# A helical minibinder against a bacterial DUF2200 protein

The target, a bacterial DUF2200 domain-containing protein: MAPHRIFGMTFASIYPHYVAKVERKGHTVEELHTVITWLTGYDEAGIAQTLADERTMEDFFAQAPAMNPHTGLITGVICGVRVEEIEDPLMQQIRWMDKLVDEVARGKKMTSILRAPAA

The starting binder, 68 residues long: SIEEIEELLILAQYDLRDVIDDVEDAIEAARGGNLSERTIRNALRSIEEFIAELIELLEAMRREREQQ

Predicted starting complex, target first:
Amino acid sequence: MAPHRIFGMTFASIYPHYVAKVERKGHTVEELHTVITWLTGYDEAGIAQTLADERTMEDFFAQAPAMNPHTGLITGVICGVRVEEIEDPLMQQIRWMDKLVDEVARGKKMTSILRAPAA
Amino acid sequence: SIEEIEELLILAQYDLRDVIDDVEDAIEAARGGNLSERTIRNALRSIEEFIAELIELLEAMRREREQQ
């Protein structure tokens, strides 16, 4: 079975669509980077490097400095599927990012977007 | 190439989802008596991006035909 085409697409090819999505709704690149950093551990320099070296989506997640330990709290529908039900780990990581970006665009509170266990 | 066409379709899906979201926002704003010009312009911008992706797709399909 051939892997999904998105795995080999560059993060740089997807990123402008994320920027356009959040900015069209009055949100900022800073908010976009906040959720990317939370999810993957990439800081600002790391994000810039992933864009400049044109790494694939597969490499983007494989080389992530620190995937967030609370990703299991990300639930709900994005791209027609429930993220918690996705079996392929890489597809799930991509849809986690899609889901968080969608939540920024919808104006959810950052404290709700950045999942944490109940105290 | 076939890969290029598939990639453009995936990018078009991202843009199409944005169109749907922007129209849903417009519907909700209209129901609340709060529809603004900015809301409609957001939908227009996402539609323009989607159209640009379809134009690129047509070019990729033309290139594929010429290789046959």
């Amino acid at each position: 079975m051939a892997p999904h085409r998105i795995f080999g697409m560059t993060f740089a090819s997807i990123y402008p669509h994320y920027v356009a999505k959040v900015e069209r709704k009055g949100h900022t690149v800073e908010e976009l980077h906040t959720v990317i950093t939370w999810l993957t551990g990439y800081d600002e320099a790391g994000i810039a490097q992933t864009l400049a070296d044109e790494r694939t989506m597969e490499d983007f997640f494989a080389q992530a400095p620190a995937m967030n330990p609370h990703t299991g709290l990300i639930t709900g529908v994005i791209c027609g599927v429930r993220v918690e039900e996705i079996e392929d780990p890489l597809m799930q990581q991509i849809r986690w990012m899609d889901k968080l970006v969608d939540e920024v665009a919808r104006g959810k509170k950052m404290t709700s977007i950045l999942r944490a266990p109940a105290a | 190439s076939i890969e290029e066409i598939e990639e453009l379709l995936i990018l078009a899906q991202y843009d199409l989802r944005d169109v749907i979201d922007d129209v849903e926002d417009a519907i909700e704003a209209a129901r609340g008596g709060n529809l603004s010009e900015r809301t409609i312009r957001n939908a227009l911008r996402s539609i323009e991006e989607f159209i640009a992706e379809l134009i690129e797709l047509l070019e990729a399909m033309r290139r594929e035909r010429e290789q046959q």

The site is mostly helical. Target Ile6, Met9, Ile14 and His17 form a largely nonpolar patch, bordered by target Arg5 and Asp98. Further along, target Lys21, Arg24, Lys25 and Arg106 make a basic ridge. The binder lays its first helix across both regions, while its second reaches target Arg24.

All structures and binding changes here are computational predictions, unconfirmed by measurement. Each candidate is made from the incumbent, the best design so far. Residues belong to the binder unless marked as the target's.

## The basic ridge and the target's Cys79 loop

Relative to the starting design, arginine 45 to serine with glutamate 49 to aspartate is predicted to bind better. Ser45 settles against target Arg24, which the arginine only grazed, and Asp49 keeps the salt bridge to it. Removing a positive charge beside that arginine may help, though the two mutations cannot be separated here. Both carry forward.

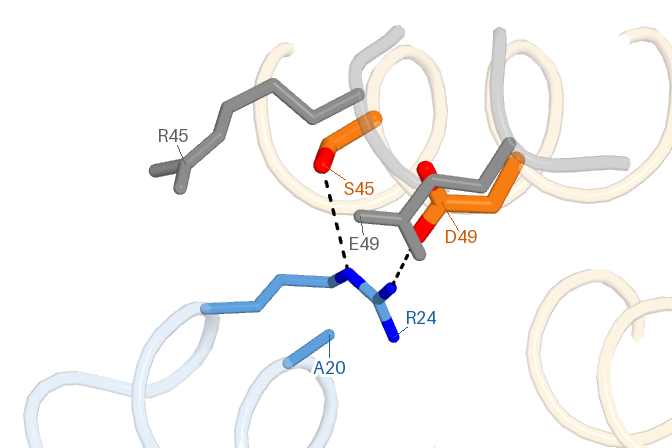
Arginine 45 to serine and glutamate 49 to aspartate, with old side chains gray, new ones orange, and target Ala20 and Arg24 blue. The close-ups each come from a single predicted structure, whose polar contacts are dashed; the description keeps to bonds found in a majority of the models.

Next come arginine 17 to glutamine, aspartate 22 to asparagine and serine 46 to alanine, predicted to be about level with the incumbent. Gln17 eases away from target Cys79, Asn22 gives up the salt bridge to target Lys25, and Ala46 stays against target Arg24. Relieving repulsion between Arg17 and target Arg95 may offset the losses. The incumbent stays.

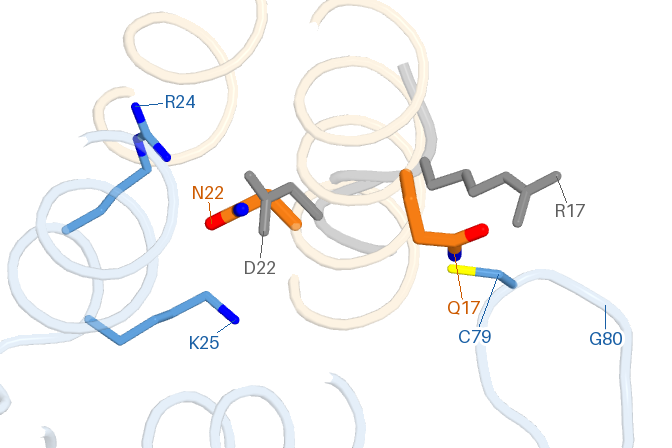
Aspartate 22 to asparagine and arginine 17 to glutamine, with target Arg24, Lys25 and Cys79.

From what the model says, combining arginine 17 to glutamate, aspartate 22 to asparagine and serine 45 to glutamate likely diminishes binding. Glu17 still touches target Cys79, but position 22 loses its salt bridge and Glu45 hardly reaches target Arg24. An acid near the ridge evidently does not guarantee an ion pair.

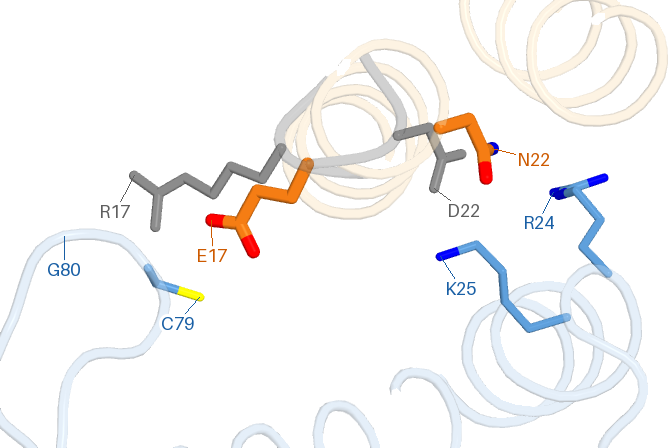
Arginine 17 to glutamate and aspartate 22 to asparagine, with target Arg24, Lys25 and Cys79.

## The nonpolar patch and its border

With glutamate 7 to asparagine, arginine 17 to alanine and arginine 38 to alanine, the modelled binder appears to hold much less tightly. Asn7 stays on target Met9 and hydrogen-bonds to target Arg5. The alanines, however, lose the contact with target Cys79 and the hydrogen bond to the backbone of target Lys25, which may account for the drop.

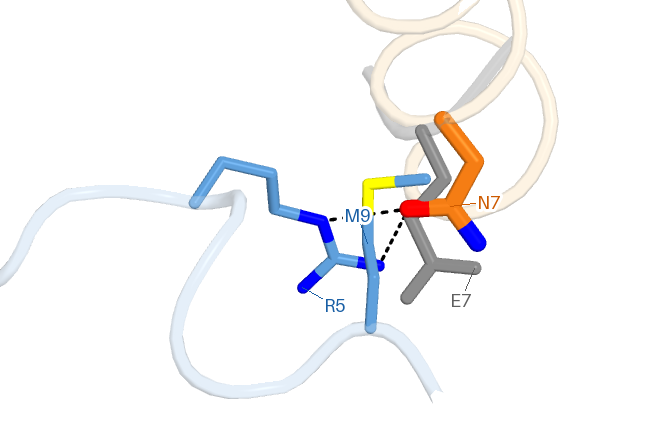
Glutamate 7 to asparagine, beside target Arg5 and Met9.

Relative to the incumbent, tyrosine 14 to isoleucine with aspartate 15 to serine is predicted to bind far worse. Tyr14 normally lies against target Ile6, Ile14 and His17 and hydrogen-bonds to target Asp98, while Asp15 hydrogen-bonds to target His17. The candidate cannot be placed reliably, so blaming the missing ring is only an inference.

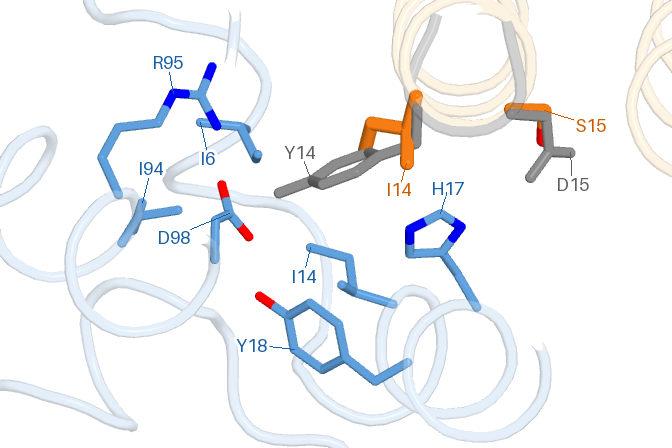
Tyrosine 14 to isoleucine and aspartate 15 to serine, laid onto the earlier pose beside target Ile6, Ile14, His17 and Asp98.

## Around target Lys25

Take aspartate 22 to asparagine with glycine 32 to aspartate: computed to be much looser than the incumbent. The salt bridge from position 22 to target Lys25 becomes a hydrogen bond, and position 32 has no lasting target contact either way. So small a change in contacts does not explain the result.

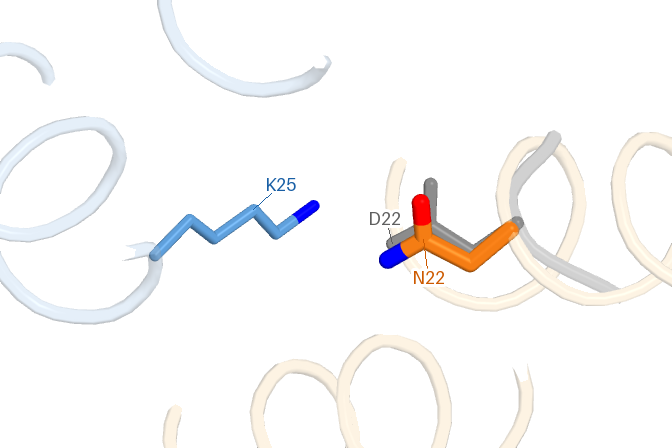
Aspartate 22 to asparagine at target Lys25, with the old binder laid onto the new pose.

The model suggests that aspartate 22 to tyrosine, arginine 38 to aspartate and serine 46 to leucine together greatly diminish binding. Tyr22 rests on target Lys25 without pairing its charge, and Asp38 loses the hydrogen bond to that lysine's backbone. Leu46 remains against target Arg24. Added bulk seems a poor exchange for these polar interactions.

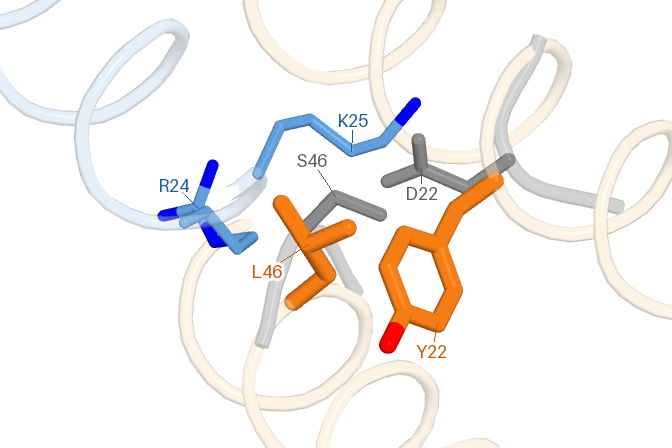
Aspartate 22 to tyrosine and serine 46 to leucine, beside target Arg24 and Lys25.

## The edges of the site

With glutamate 7 to asparagine, asparagine 42 to lysine and aspartate 49 to asparagine, the binder is expected to bind less tightly. Asn7 again hydrogen-bonds to target Arg5. Lys42 makes a backbone hydrogen bond with target Arg24, but that arginine loses its salt bridges to position 49 and Asp18, a plausible source of the cost.

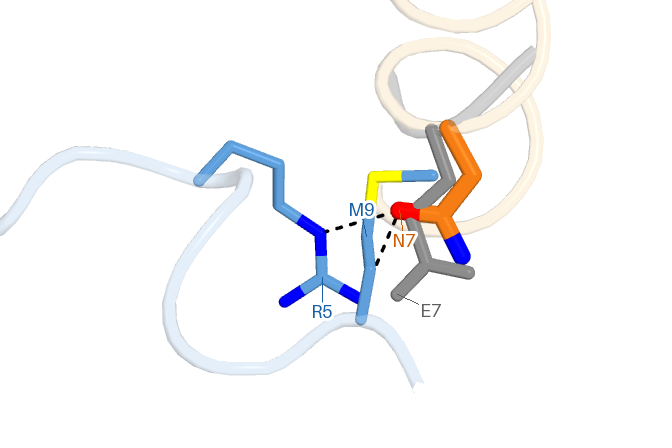
Glutamate 7 to asparagine, with target Arg5 and Met9.

Against the incumbent, a candidate with arginine 17 to glutamate, arginine 38 to lysine and serine 45 to arginine is predicted to bind worse. Glu17 and Arg45 keep contact with target Cys79 and Arg24, respectively. Lys38 preserves the charge but loses the hydrogen bond to the backbone of target Lys25. That loss, or the restored positive charge at 45, could be responsible.

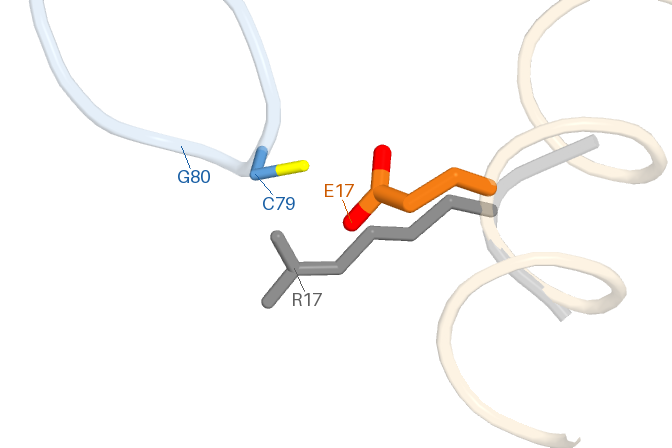
Arginine 17 to glutamate, beside target Cys79 and Gly80.

## The face of the first helix

Consider glutamate 3 to aspartate, leucine 11 to phenylalanine and aspartate 25 to asparagine: much looser than the incumbent, by prediction. In the incumbent, Glu3 grazes target Arg5, Leu11 sits on target Met9, and Asp25 pairs with target Lys25 and Arg106. Asparagine cannot form those salt bridges, but without a trustworthy structure the cause remains open.

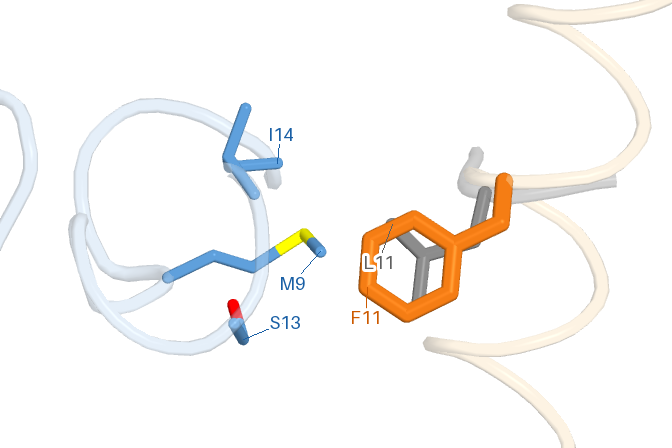
Leucine 11 to phenylalanine, with target Met9, Ser13 and Ile14.

According to the model, aspartate 21 to tryptophan with serine 46 to aspartate sharply diminishes binding. Trp21 spreads over target Lys21, Ile78, Asp102 and Arg106, forfeiting the salt bridge to the last. Asp46 pairs with target Lys25, but Asp25 loses that partner and Asp18 loses target Arg24. The extra surface apparently cannot repay the disturbed charge network.

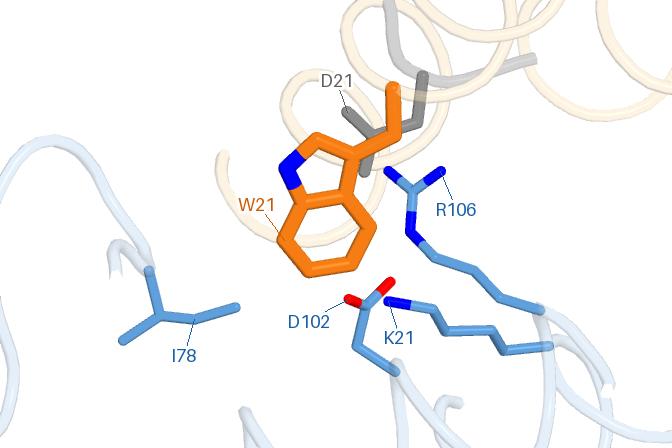
Aspartate 21 to tryptophan, among target Lys21, Ile78, Asp102 and Arg106.

With leucine 11 to phenylalanine, tyrosine 14 to isoleucine and serine 45 to alanine, computed binding appears far weaker. Phe11 extends beyond target Met9 to target Ser13, Ile14 and His17, and Ala45 stays on target Arg24. The binder's Ile14, though, keeps none of the tyrosine's contacts, again suggesting that this position needs the ring's reach.

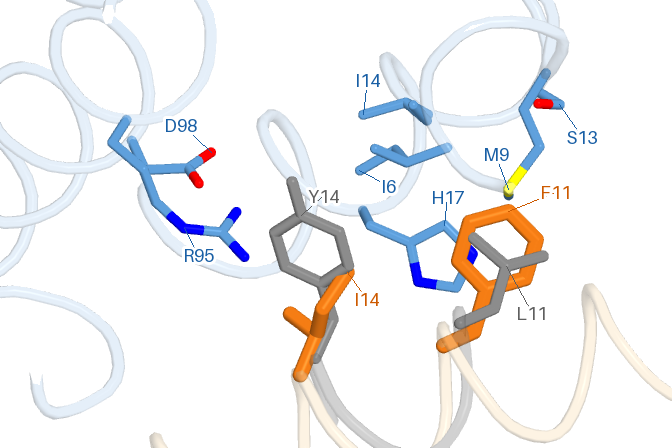
Leucine 11 to phenylalanine and tyrosine 14 to isoleucine, with target Ile6, Met9, Ile14, His17 and Asp98.

Relative to the incumbent, arginine 17 to lysine with aspartate 22 to leucine is expected to bind far worse. The original residues meet target Cys79 and Lys25, respectively, but the candidate finds no dependable placement. Leucine may suit the charged ridge poorly, although a cost from Lys17 cannot be excluded.

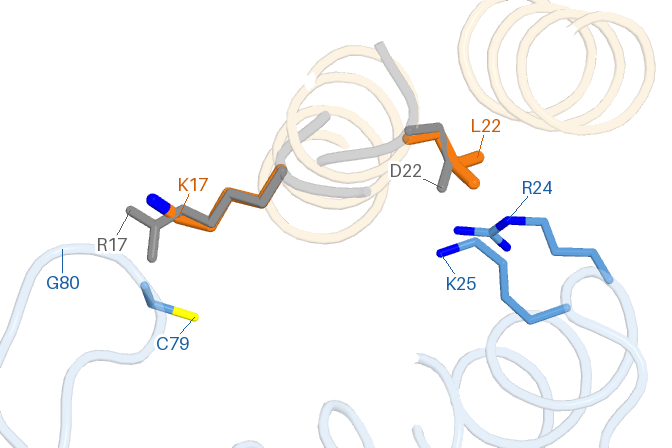
Arginine 17 to lysine and aspartate 22 to leucine, with target Arg24, Lys25 and Cys79.

Now take aspartate 15 to alanine, aspartate 22 to asparagine and serine 46 to alanine: predicted to be tighter than the incumbent. Ala15 drops the hydrogen bond to target His17, Asn22 drops the salt bridge to target Lys25, and Ala46 stays against target Arg24, so the contacts do not explain the gain.

The same mutations at 22 and 46 come out level when accompanied by Gln17, which points tentatively to Ala15. Alanine favors a helix and avoids the cost of stripping water from a carboxylate. All three mutations carry forward.

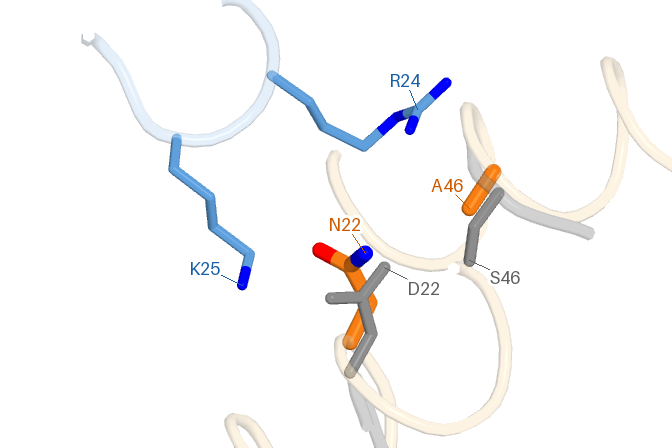
Aspartate 22 to asparagine and serine 46 to alanine, beside target Arg24 and Lys25.

## Around target Ile6 and Arg5

From what the model says, tyrosine 14 to leucine with serine 45 to glycine likely weakens binding greatly. Leu14 retains only target His17, and neighboring Ile10 loses target Ile6. Gly45 gives up the hydrogen bond that serine makes to target Arg24 in this incumbent, and may also loosen its helix. Either could contribute, but the result matches the other tyrosine replacements.

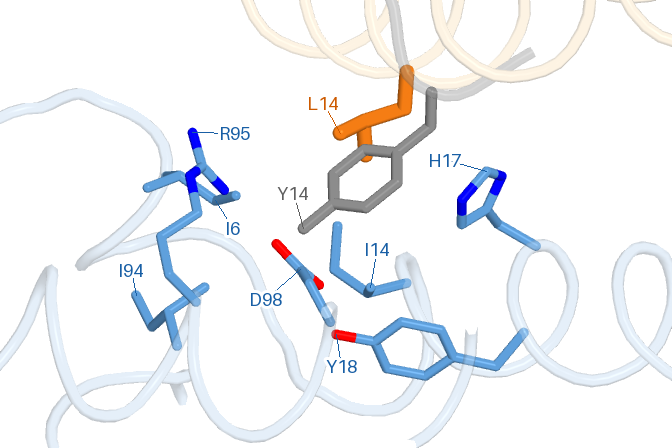
Tyrosine 14 to leucine, among target Ile6, Ile14, His17 and Asp98.

With glutamate 3 to proline, glutamate 6 to arginine and isoleucine 10 to leucine, the binder is modelled as holding much less tightly. The glutamates' salt bridges to target Arg5 vanish. Leu10 touches only target Met9, whereas isoleucine also reaches target His4, Arg5 and Ile6. Charge pairing and shape change together, so neither can take the blame alone.

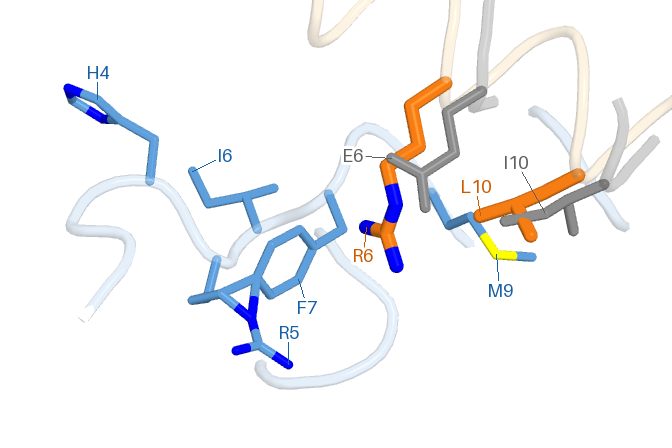
Isoleucine 10 to leucine and glutamate 6 to arginine, with target His4, Arg5, Ile6 and Met9.

## The periphery

For valine 19 to alanine, isoleucine 27 to valine and glycine 32 to aspartate, predicted binding is about the same as the incumbent's. None of these positions engages the target before or after, and the mutations are not kept. This candidate contains both Asn22 and Asp32, so that pair's earlier penalty seems to depend on the surrounding sequence.

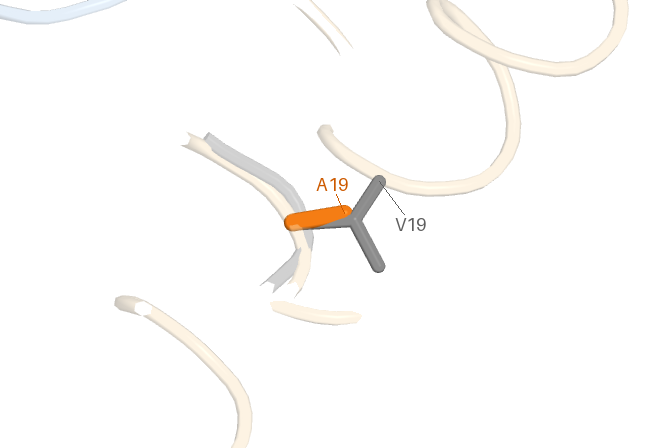
Valine 19 to alanine, with no target residue near enough to draw.

Next are arginine 17 to glutamine, isoleucine 27 to valine and glutamate 64 to tyrosine, computed to be practically indistinguishable from the incumbent. Positions 27 and 64 stay off the target. Gln17 loses both the contact with target Cys79 and the repulsion from target Arg95, effects that may cancel. The incumbent stands.

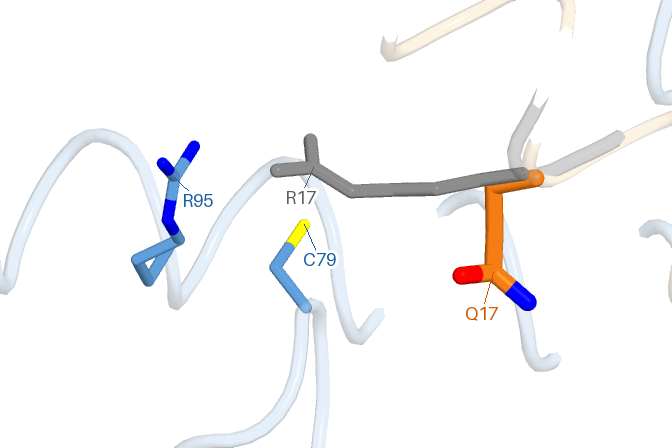
Arginine 17 to glutamine, near target Cys79 and Arg95.

The model indicates that glutamate 6 to asparagine, arginine 17 to serine and aspartate 25 to tryptophan together strongly diminish binding. Asn6 and Trp25 still lean on target Arg5 and Lys25, respectively, but without salt bridges, and Ser17 leaves target Cys79. A new pairing of Glu24 with target Arg106 apparently does not compensate.

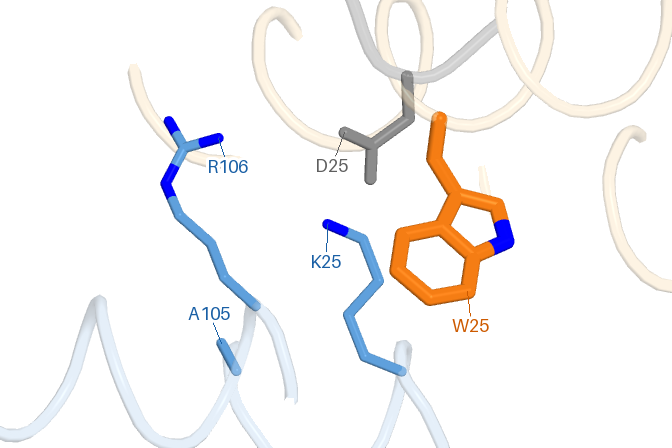
Aspartate 25 to tryptophan, beside target Lys25, Ala105 and Arg106.

## The whole interface

The best design overall: SIEEIEELLILAQYALRDVIDNVEDAIEAARGGNLSERTIRNALSAIEDFIAELIELLEAMRREREQQ

It carries Ser45 and Asp49, followed by Ala15, Asn22 and Ala46. It is predicted to bind far better than the starting design, and its interface is modelled with confidence.

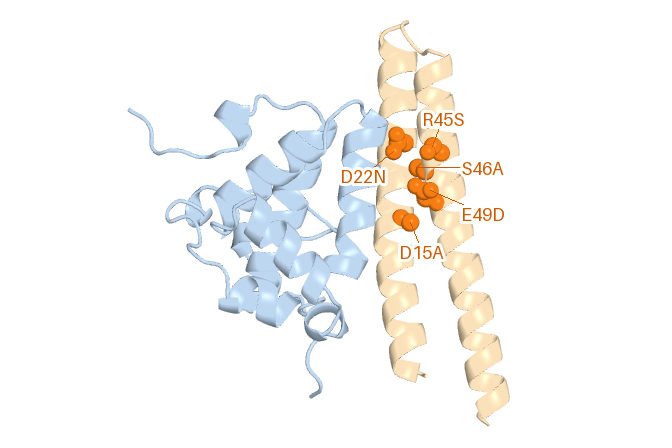
The final complex, with the target pale blue, the binder pale orange, and side chains that differ from the start as orange spheres.

The predictions favor a nonpolar center with acids on either side. Ile10 and Leu11 cover target Met9, while Tyr14 lies against target Ile6, Ile14 and His17 and hydrogen-bonds to target Asp98. Every candidate with an aliphatic residue at 14 is predicted to bind far worse, although each carries other mutations too. On one side, Glu3 and Glu6 pair with target Arg5, with Glu7 resting alongside. On the other, Asp18 and Asp49 pair with target Arg24, Asp21 with target Lys21 and Arg106, and Asp25 with target Lys25.

Near target Arg24, the favored design keeps Asn42 and uses small, uncharged residues at 45 and 46. Not every polar contact seems necessary: alanine serves at 15, asparagine can serve at 22, and glutamine is tolerated at 17. Arg38 is worth keeping provisionally, since every candidate replacing it falls behind, even though it makes no steady contact in the final complex.

With the caution that these mutations all come in groups, the predictions argue against replacing Tyr14, removing the acids that face target Arg5, or putting bulky hydrophobic residues at 21, 22 or 25 along the basic ridge.